Reshaping a minibinder for steroid delta-isomerase

The target is a bacterial steroid delta-isomerase, a type of enzyme that moves a double bond within a steroid. Its binding site combines a helix, strands and loops, with both nonpolar and polar side chains.

Target sequence: MTSTRATRTCATASISVASSSTDMASRDEIVAIPDRYIAAVAAGDVDTIMSLYNDNPRVEDPIGEPAHEGVDAVRAFYTQLRDSGFKISLTRITPVCVAGGNEAAFAFRVDVDLGEMTMSMVTHDTMVFDEDGRISQMRAYADSQATPES

Starting binder, 73 residues: GEAERQLRIRRLKAVIRQLVRNMTGRDDEAVFQQVVNAATPAELDRIIARSPNRSALFSNGMRLAWRELKAAE

All structures and outcomes here are computed predictions, not measurements. Each step makes one or more substitutions in the parent sequence, meaning the best binder so far, and is compared with it.

Does Arg54→Glu make the binder bind the target better?

Result: No, it is predicted to bind worse. Arg54, in a binder loop, forms a salt bridge with the target's Glu65. Glutamate still touches that residue but puts two negative charges together, probably turning attraction into repulsion. Arg54 stays.

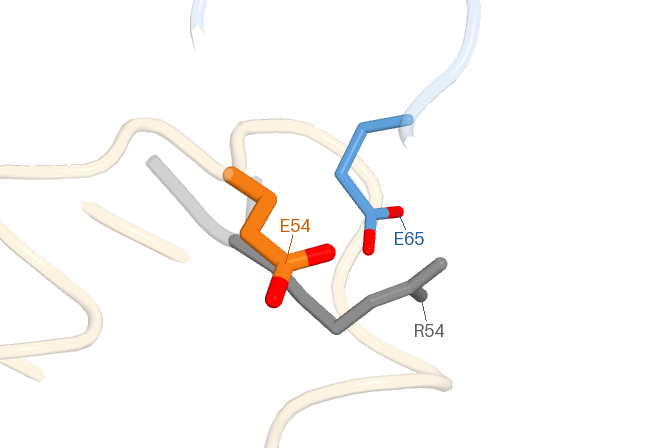
Arg54→Glu beside target Glu65, with the old side chain gray, the new one orange and the target blue. The close-ups each come from a single predicted structure, whose polar contacts are dashed; the text follows the consensus of the predictions, so the two can differ.

Does Asp45→Glu strengthen the binder's hold?

Result: No, predicted binding stays roughly where it was. Neither side chain at this position in the binder's third helix makes steady contact with the target. Elsewhere, binder Gln18 gains a hydrogen bond to the backbone of target Gly85, while binder Asn53 leaves target Gln80. Asp45 is kept.

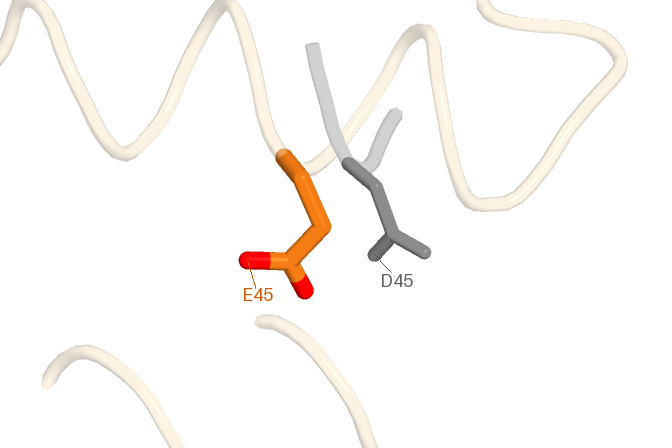
Asp45→Glu, with no target residue close enough to draw.

How would binding shift with Leu64→Met?

Result: It is not expected to shift. Leu64, on the binder's fourth helix, rests against target Met117 and Met119. Methionine, also nonpolar and similar in size, touches the same pair, which may explain the tie. Leu64 remains.

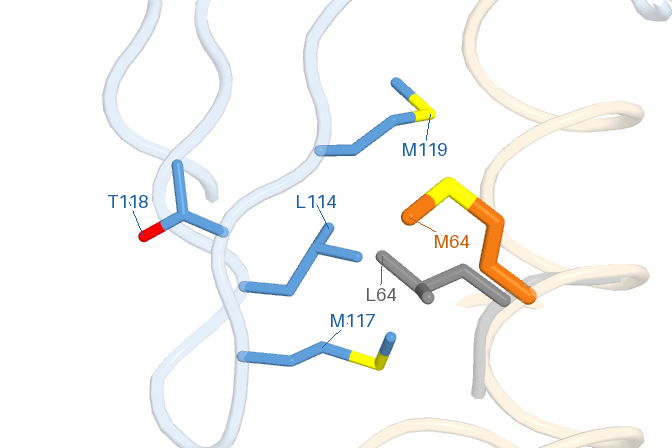
Leu64→Met with target Leu114, Met117, Thr118 and Met119.

What effect does Gln18→Tyr have on binding?

Result: Unfavourable, as modelled binding suffers. Gln18, on the binder's first helix, hydrogen-bonds to the backbone of target Ser84 and leans on target Phe86. Tyrosine keeps both contacts and adds a bond to the target's Gly85 backbone. However, binder Asn22 loses its bond to Ser84 and binder Asn53 leaves target Gln80, so the bulky ring may unsettle its neighbours. Gln18 stays.

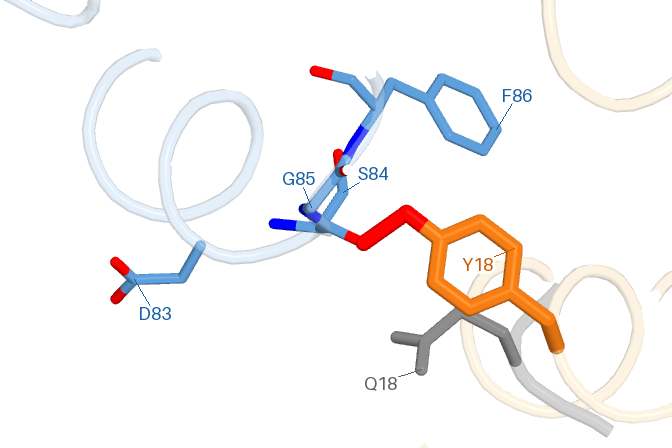
Gln18→Tyr with target Asp83, Ser84, Gly85 and Phe86.

Does Leu12→Phe improve binding?

Result: No, computed binding is about the same. Leu12, on the binder's first helix, touches target Glu116 and Met117. Phenylalanine keeps only Met117, and binder Arg8 loses its salt bridge to Glu116, apparently at little net cost. The parent sequence is unchanged.

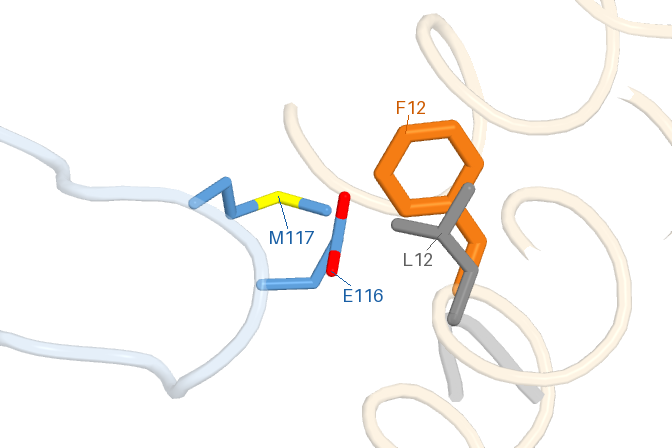
Leu12→Phe with target Glu116 and Met117.

Does Leu19→Phe tighten the binder's grip?

Result: Yes, it is predicted to strengthen binding. Both side chains reach from the binder's first helix to target Phe86, but a broad aromatic ring may fit that neighbour better. Binder Phe58 now meets Phe86 too, and binder Gln18 bonds to the target's Gly85 backbone, although binder Leu57 eases away from target Ile88. Phe19 enters the parent sequence.

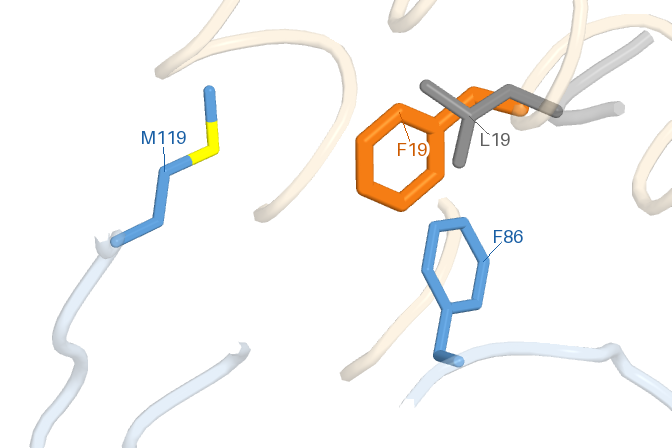
Leu19→Phe with target Phe86 and Met119.

How would binding change with Val15→Ala + Phe19→Arg + Phe58→Arg?

Result: It is expected to weaken greatly. In the parent sequence, Val15 touches target Leu114, Phe19 meets target Phe86, and Phe58, on the fourth helix, lies against target Gln80, Ser84 and Phe86. The variant cannot be placed reliably on the target, so its contacts are unknown. Charging a largely nonpolar contact surface is a plausible cause, but no single substitution can be blamed. All are dropped.

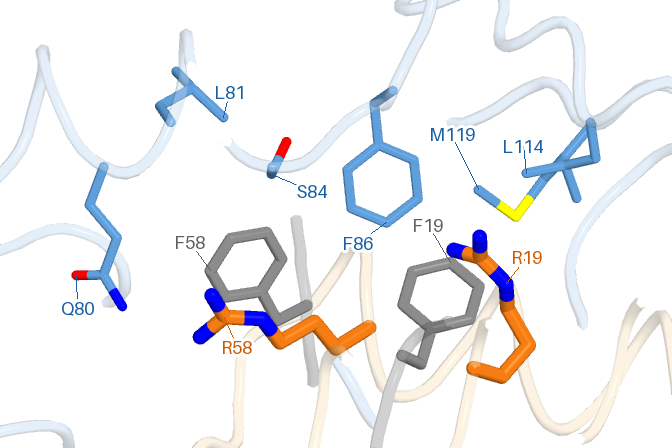
Phe58→Arg and Phe19→Arg with target Gln80, Leu81, Ser84, Phe86, Leu114 and Met119.

What is the effect of Phe19→Asp + Arg63→Met + Ala65→Glu?

Result: Strongly unfavourable, with far poorer predicted binding. Beforehand, binder Phe19 meets target Phe86, while on the binder's fourth helix Arg63 touches target Ser144 and Ala65 grazes target Met119. Afterwards, no dependable arrangement of the complex emerges. Acids may be poorly tolerated beside these nonpolar target residues, though the three effects cannot be separated. None is kept.

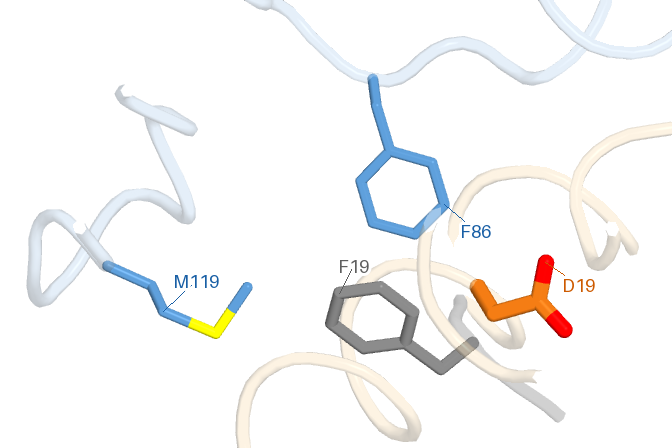
Phe19→Asp with target Phe86 and Met119.

Does Phe19→Asp + Leu57→Val + Asn60→Ala give better binding?

Result: No, modelled binding is worse. Binder Asp19 still touches target Phe86, but with a charge in place of a ring. On the binder's fourth helix, Val57 settles against target Leu81 and Val112, which leucine only brushed, and position 60 trades target Ser144 for Met119. Losing the ring may outweigh these new contacts, but this step does not isolate it. The parent sequence stands.

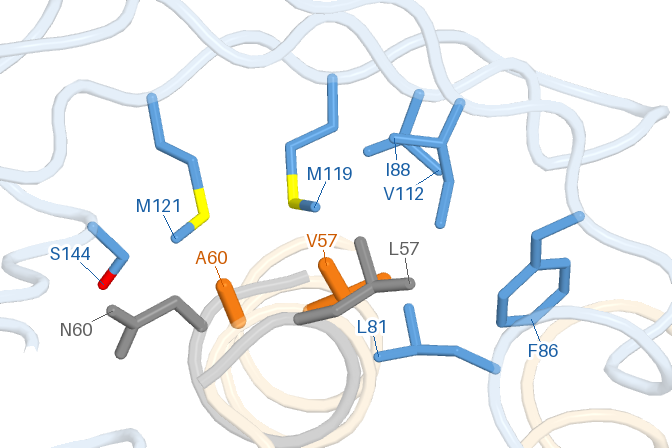
Leu57→Val and Asn60→Ala with target residues including Leu81, Val112, Met119 and Ser144.

Does Arg54→Gln strengthen the hold on the target?

Result: No, predicted binding gets weaker. Glutamine in this binder loop still touches target Glu65 but cannot form the salt bridge. Since neutral and acidic replacements both fall short, the positive charge itself probably matters. Arg54 is retained.

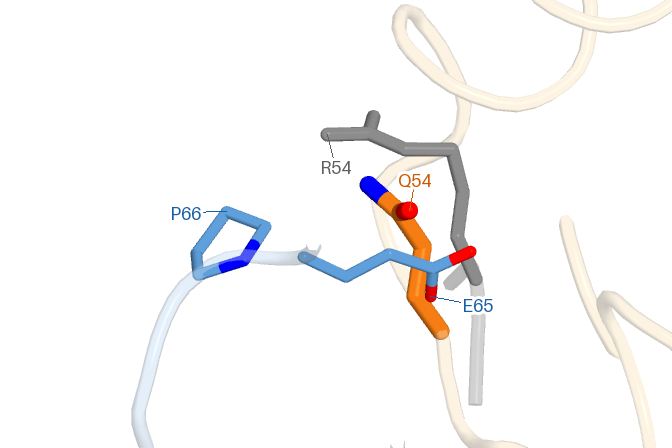
Arg54→Gln with target Glu65 and Pro66.

How would binding respond to Phe58→Tyr?

Result: It is predicted to stay about level. Tyrosine preserves the ring's contacts with target Gln80, Ser84 and Phe86, adds target Leu81, and hydrogen-bonds to Gln80. The new bonding may only repay the cost of taking the hydroxyl out of water. The binder keeps Phe58.

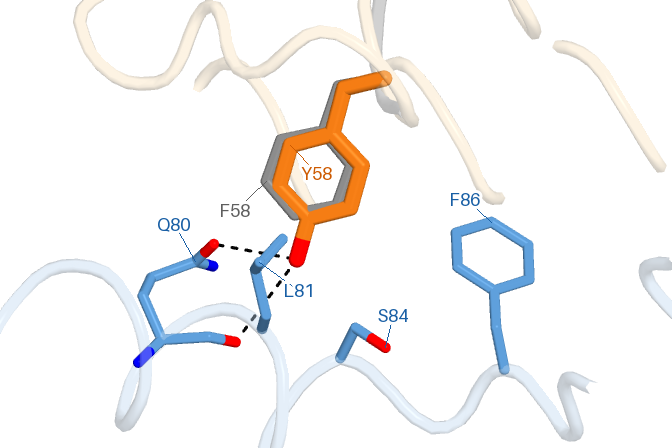
Phe58→Tyr with target Gln80, Leu81, Ser84 and Phe86.

What does Leu7→Arg + Ser55→Pro + Glu73→Gln do to binding?

Result: The effect is favourable, as computed binding improves. Binder positions 7, in the first helix, and 73, at the chain's end, have no lasting target contact before or after. In the binder loop, Ser55 touches target Phe77, and proline reaches target Leu81 as well. Its nonpolar ring may suit that patch and stiffen the loop, though the gain belongs to the set. All three join the parent sequence.

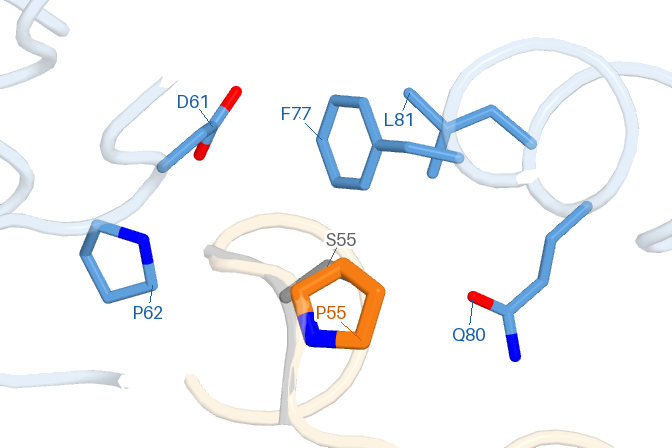
Ser55→Pro with target Asp61, Pro62, Phe77, Gln80 and Leu81.

Does Phe58→Lys + Gly61→Ser + Glu68→Met help the binder bind?

Result: No, it is predicted to bind far worse. All three lie on the binder's fourth helix. Phe58 nestles against target Gln80, Leu81, Ser84 and Phe86, whereas lysine offers only a hydrogen bond to the Gln80 backbone. Binder Ser61, like glycine, skims target Met119 and Met121, and binder Met68 gains contact with Met119. The lost ring is a likely but unproven cause, and the set is discarded.

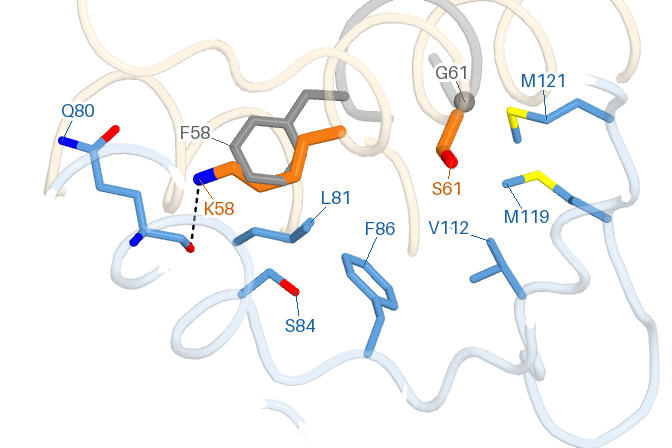
Phe58→Lys and Gly61→Ser with target residues including Gln80, Phe86, Met119 and Met121.

Does Phe19→Ile make the binder hold on more firmly?

Result: No, modelled binding gets much weaker. Binder Phe19 now spans target Phe86 and Met119, but isoleucine reaches only Phe86. Despite some gains elsewhere, binder Pro55 loses target Leu81 and binder Leu64 loses Met119. With leucine also inferior, this position seems to need the ring's size and shape as well as its nonpolar character. Phe19 stays.

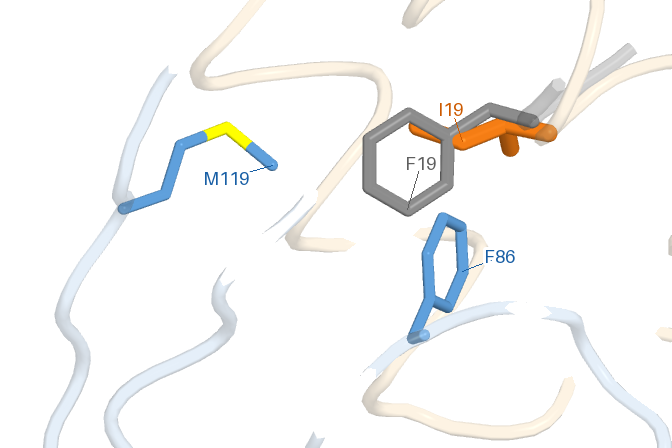
Phe19→Ile with target Phe86 and Met119.

How would binding shift if the binder took on Arg11→Leu?

Result: It is expected to strengthen. Arg11, on the binder's first helix, forms a salt bridge with target Glu116. Leucine gives that up to lie against target Met117, which binder Arg8 now touches too, while binder Phe58 slips off target Phe86. Covering the methionine may be worth more than the charge pair. Leu11 is carried forward.

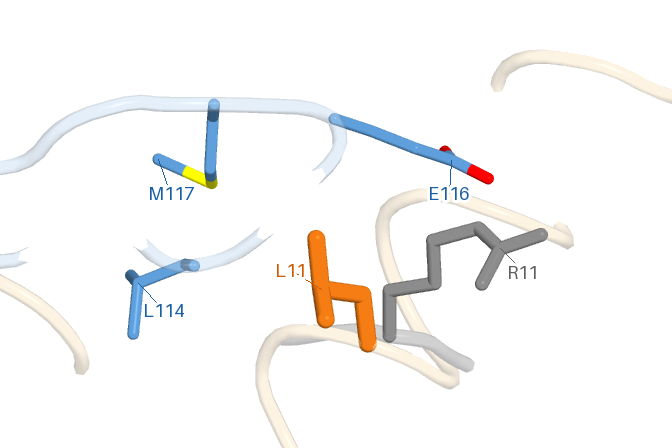
Arg11→Leu with target Leu114, Glu116 and Met117.

What effect does Arg67→Gln have?

Result: Neutral, with predicted binding essentially unaltered. Arg67, on the binder's fourth helix, hydrogen-bonds to the backbone and side chain of target Ser144, while glutamine makes no stable contact. The contacts do not explain why this loss costs so little. Arg67 remains.

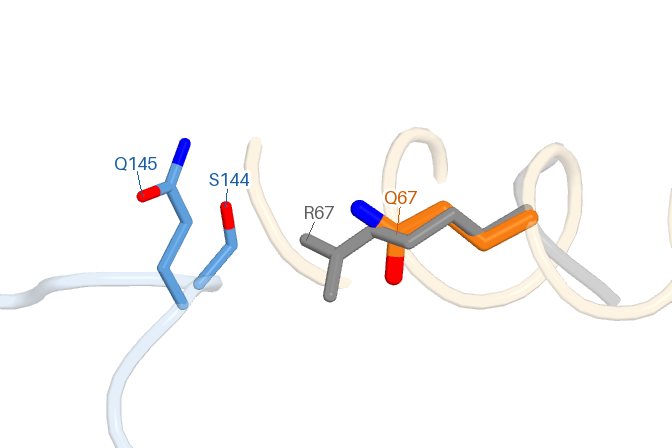
Arg67→Gln with target Ser144 and Gln145.

The best design overall carries Leu7→Arg + Arg11→Leu + Leu19→Phe + Ser55→Pro + Glu73→Gln. It is predicted to bind far better than the start, with a confidently modelled interface in which binder Arg7 now forms a salt bridge with target Glu116.

Final sequence: GEAERQRRIRLLKAVIRQFVRNMTGRDDEAVFQQVVNAATPAELDRIIARSPNRPALFSNGMRLAWRELKAAQ

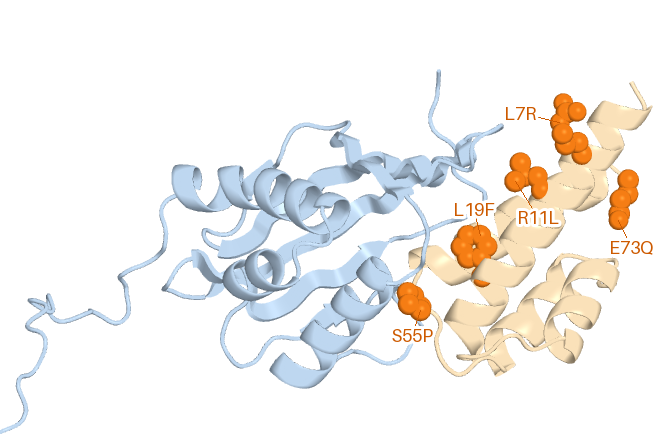
The whole final complex, with the target pale blue, the binder pale orange and the side chains that differ from the start as orange spheres.

For this target, the predictions favour a nonpolar, aromatic centre: phenylalanine at binder position 19 against target Phe86 and Met119, and phenylalanine or tyrosine at 58 against target Gln80, Leu81 and Ser84. Around it, they favour arginine at binder position 54 for target Glu65, leucine at 11 for target Met117, and glutamine over tyrosine at 18. Proline at 55 appears to suit target Phe77 and Leu81, though it is tested only in combination. Binder positions 12 and 64 each tolerate another nonpolar side chain.

The predictions argue against removing the positive charge at 54 or putting a smaller aliphatic residue at 19 and, from combined substitutions only, against charges at 19 or 58. Extra hydrogen bonds alone do not ensure better predicted binding.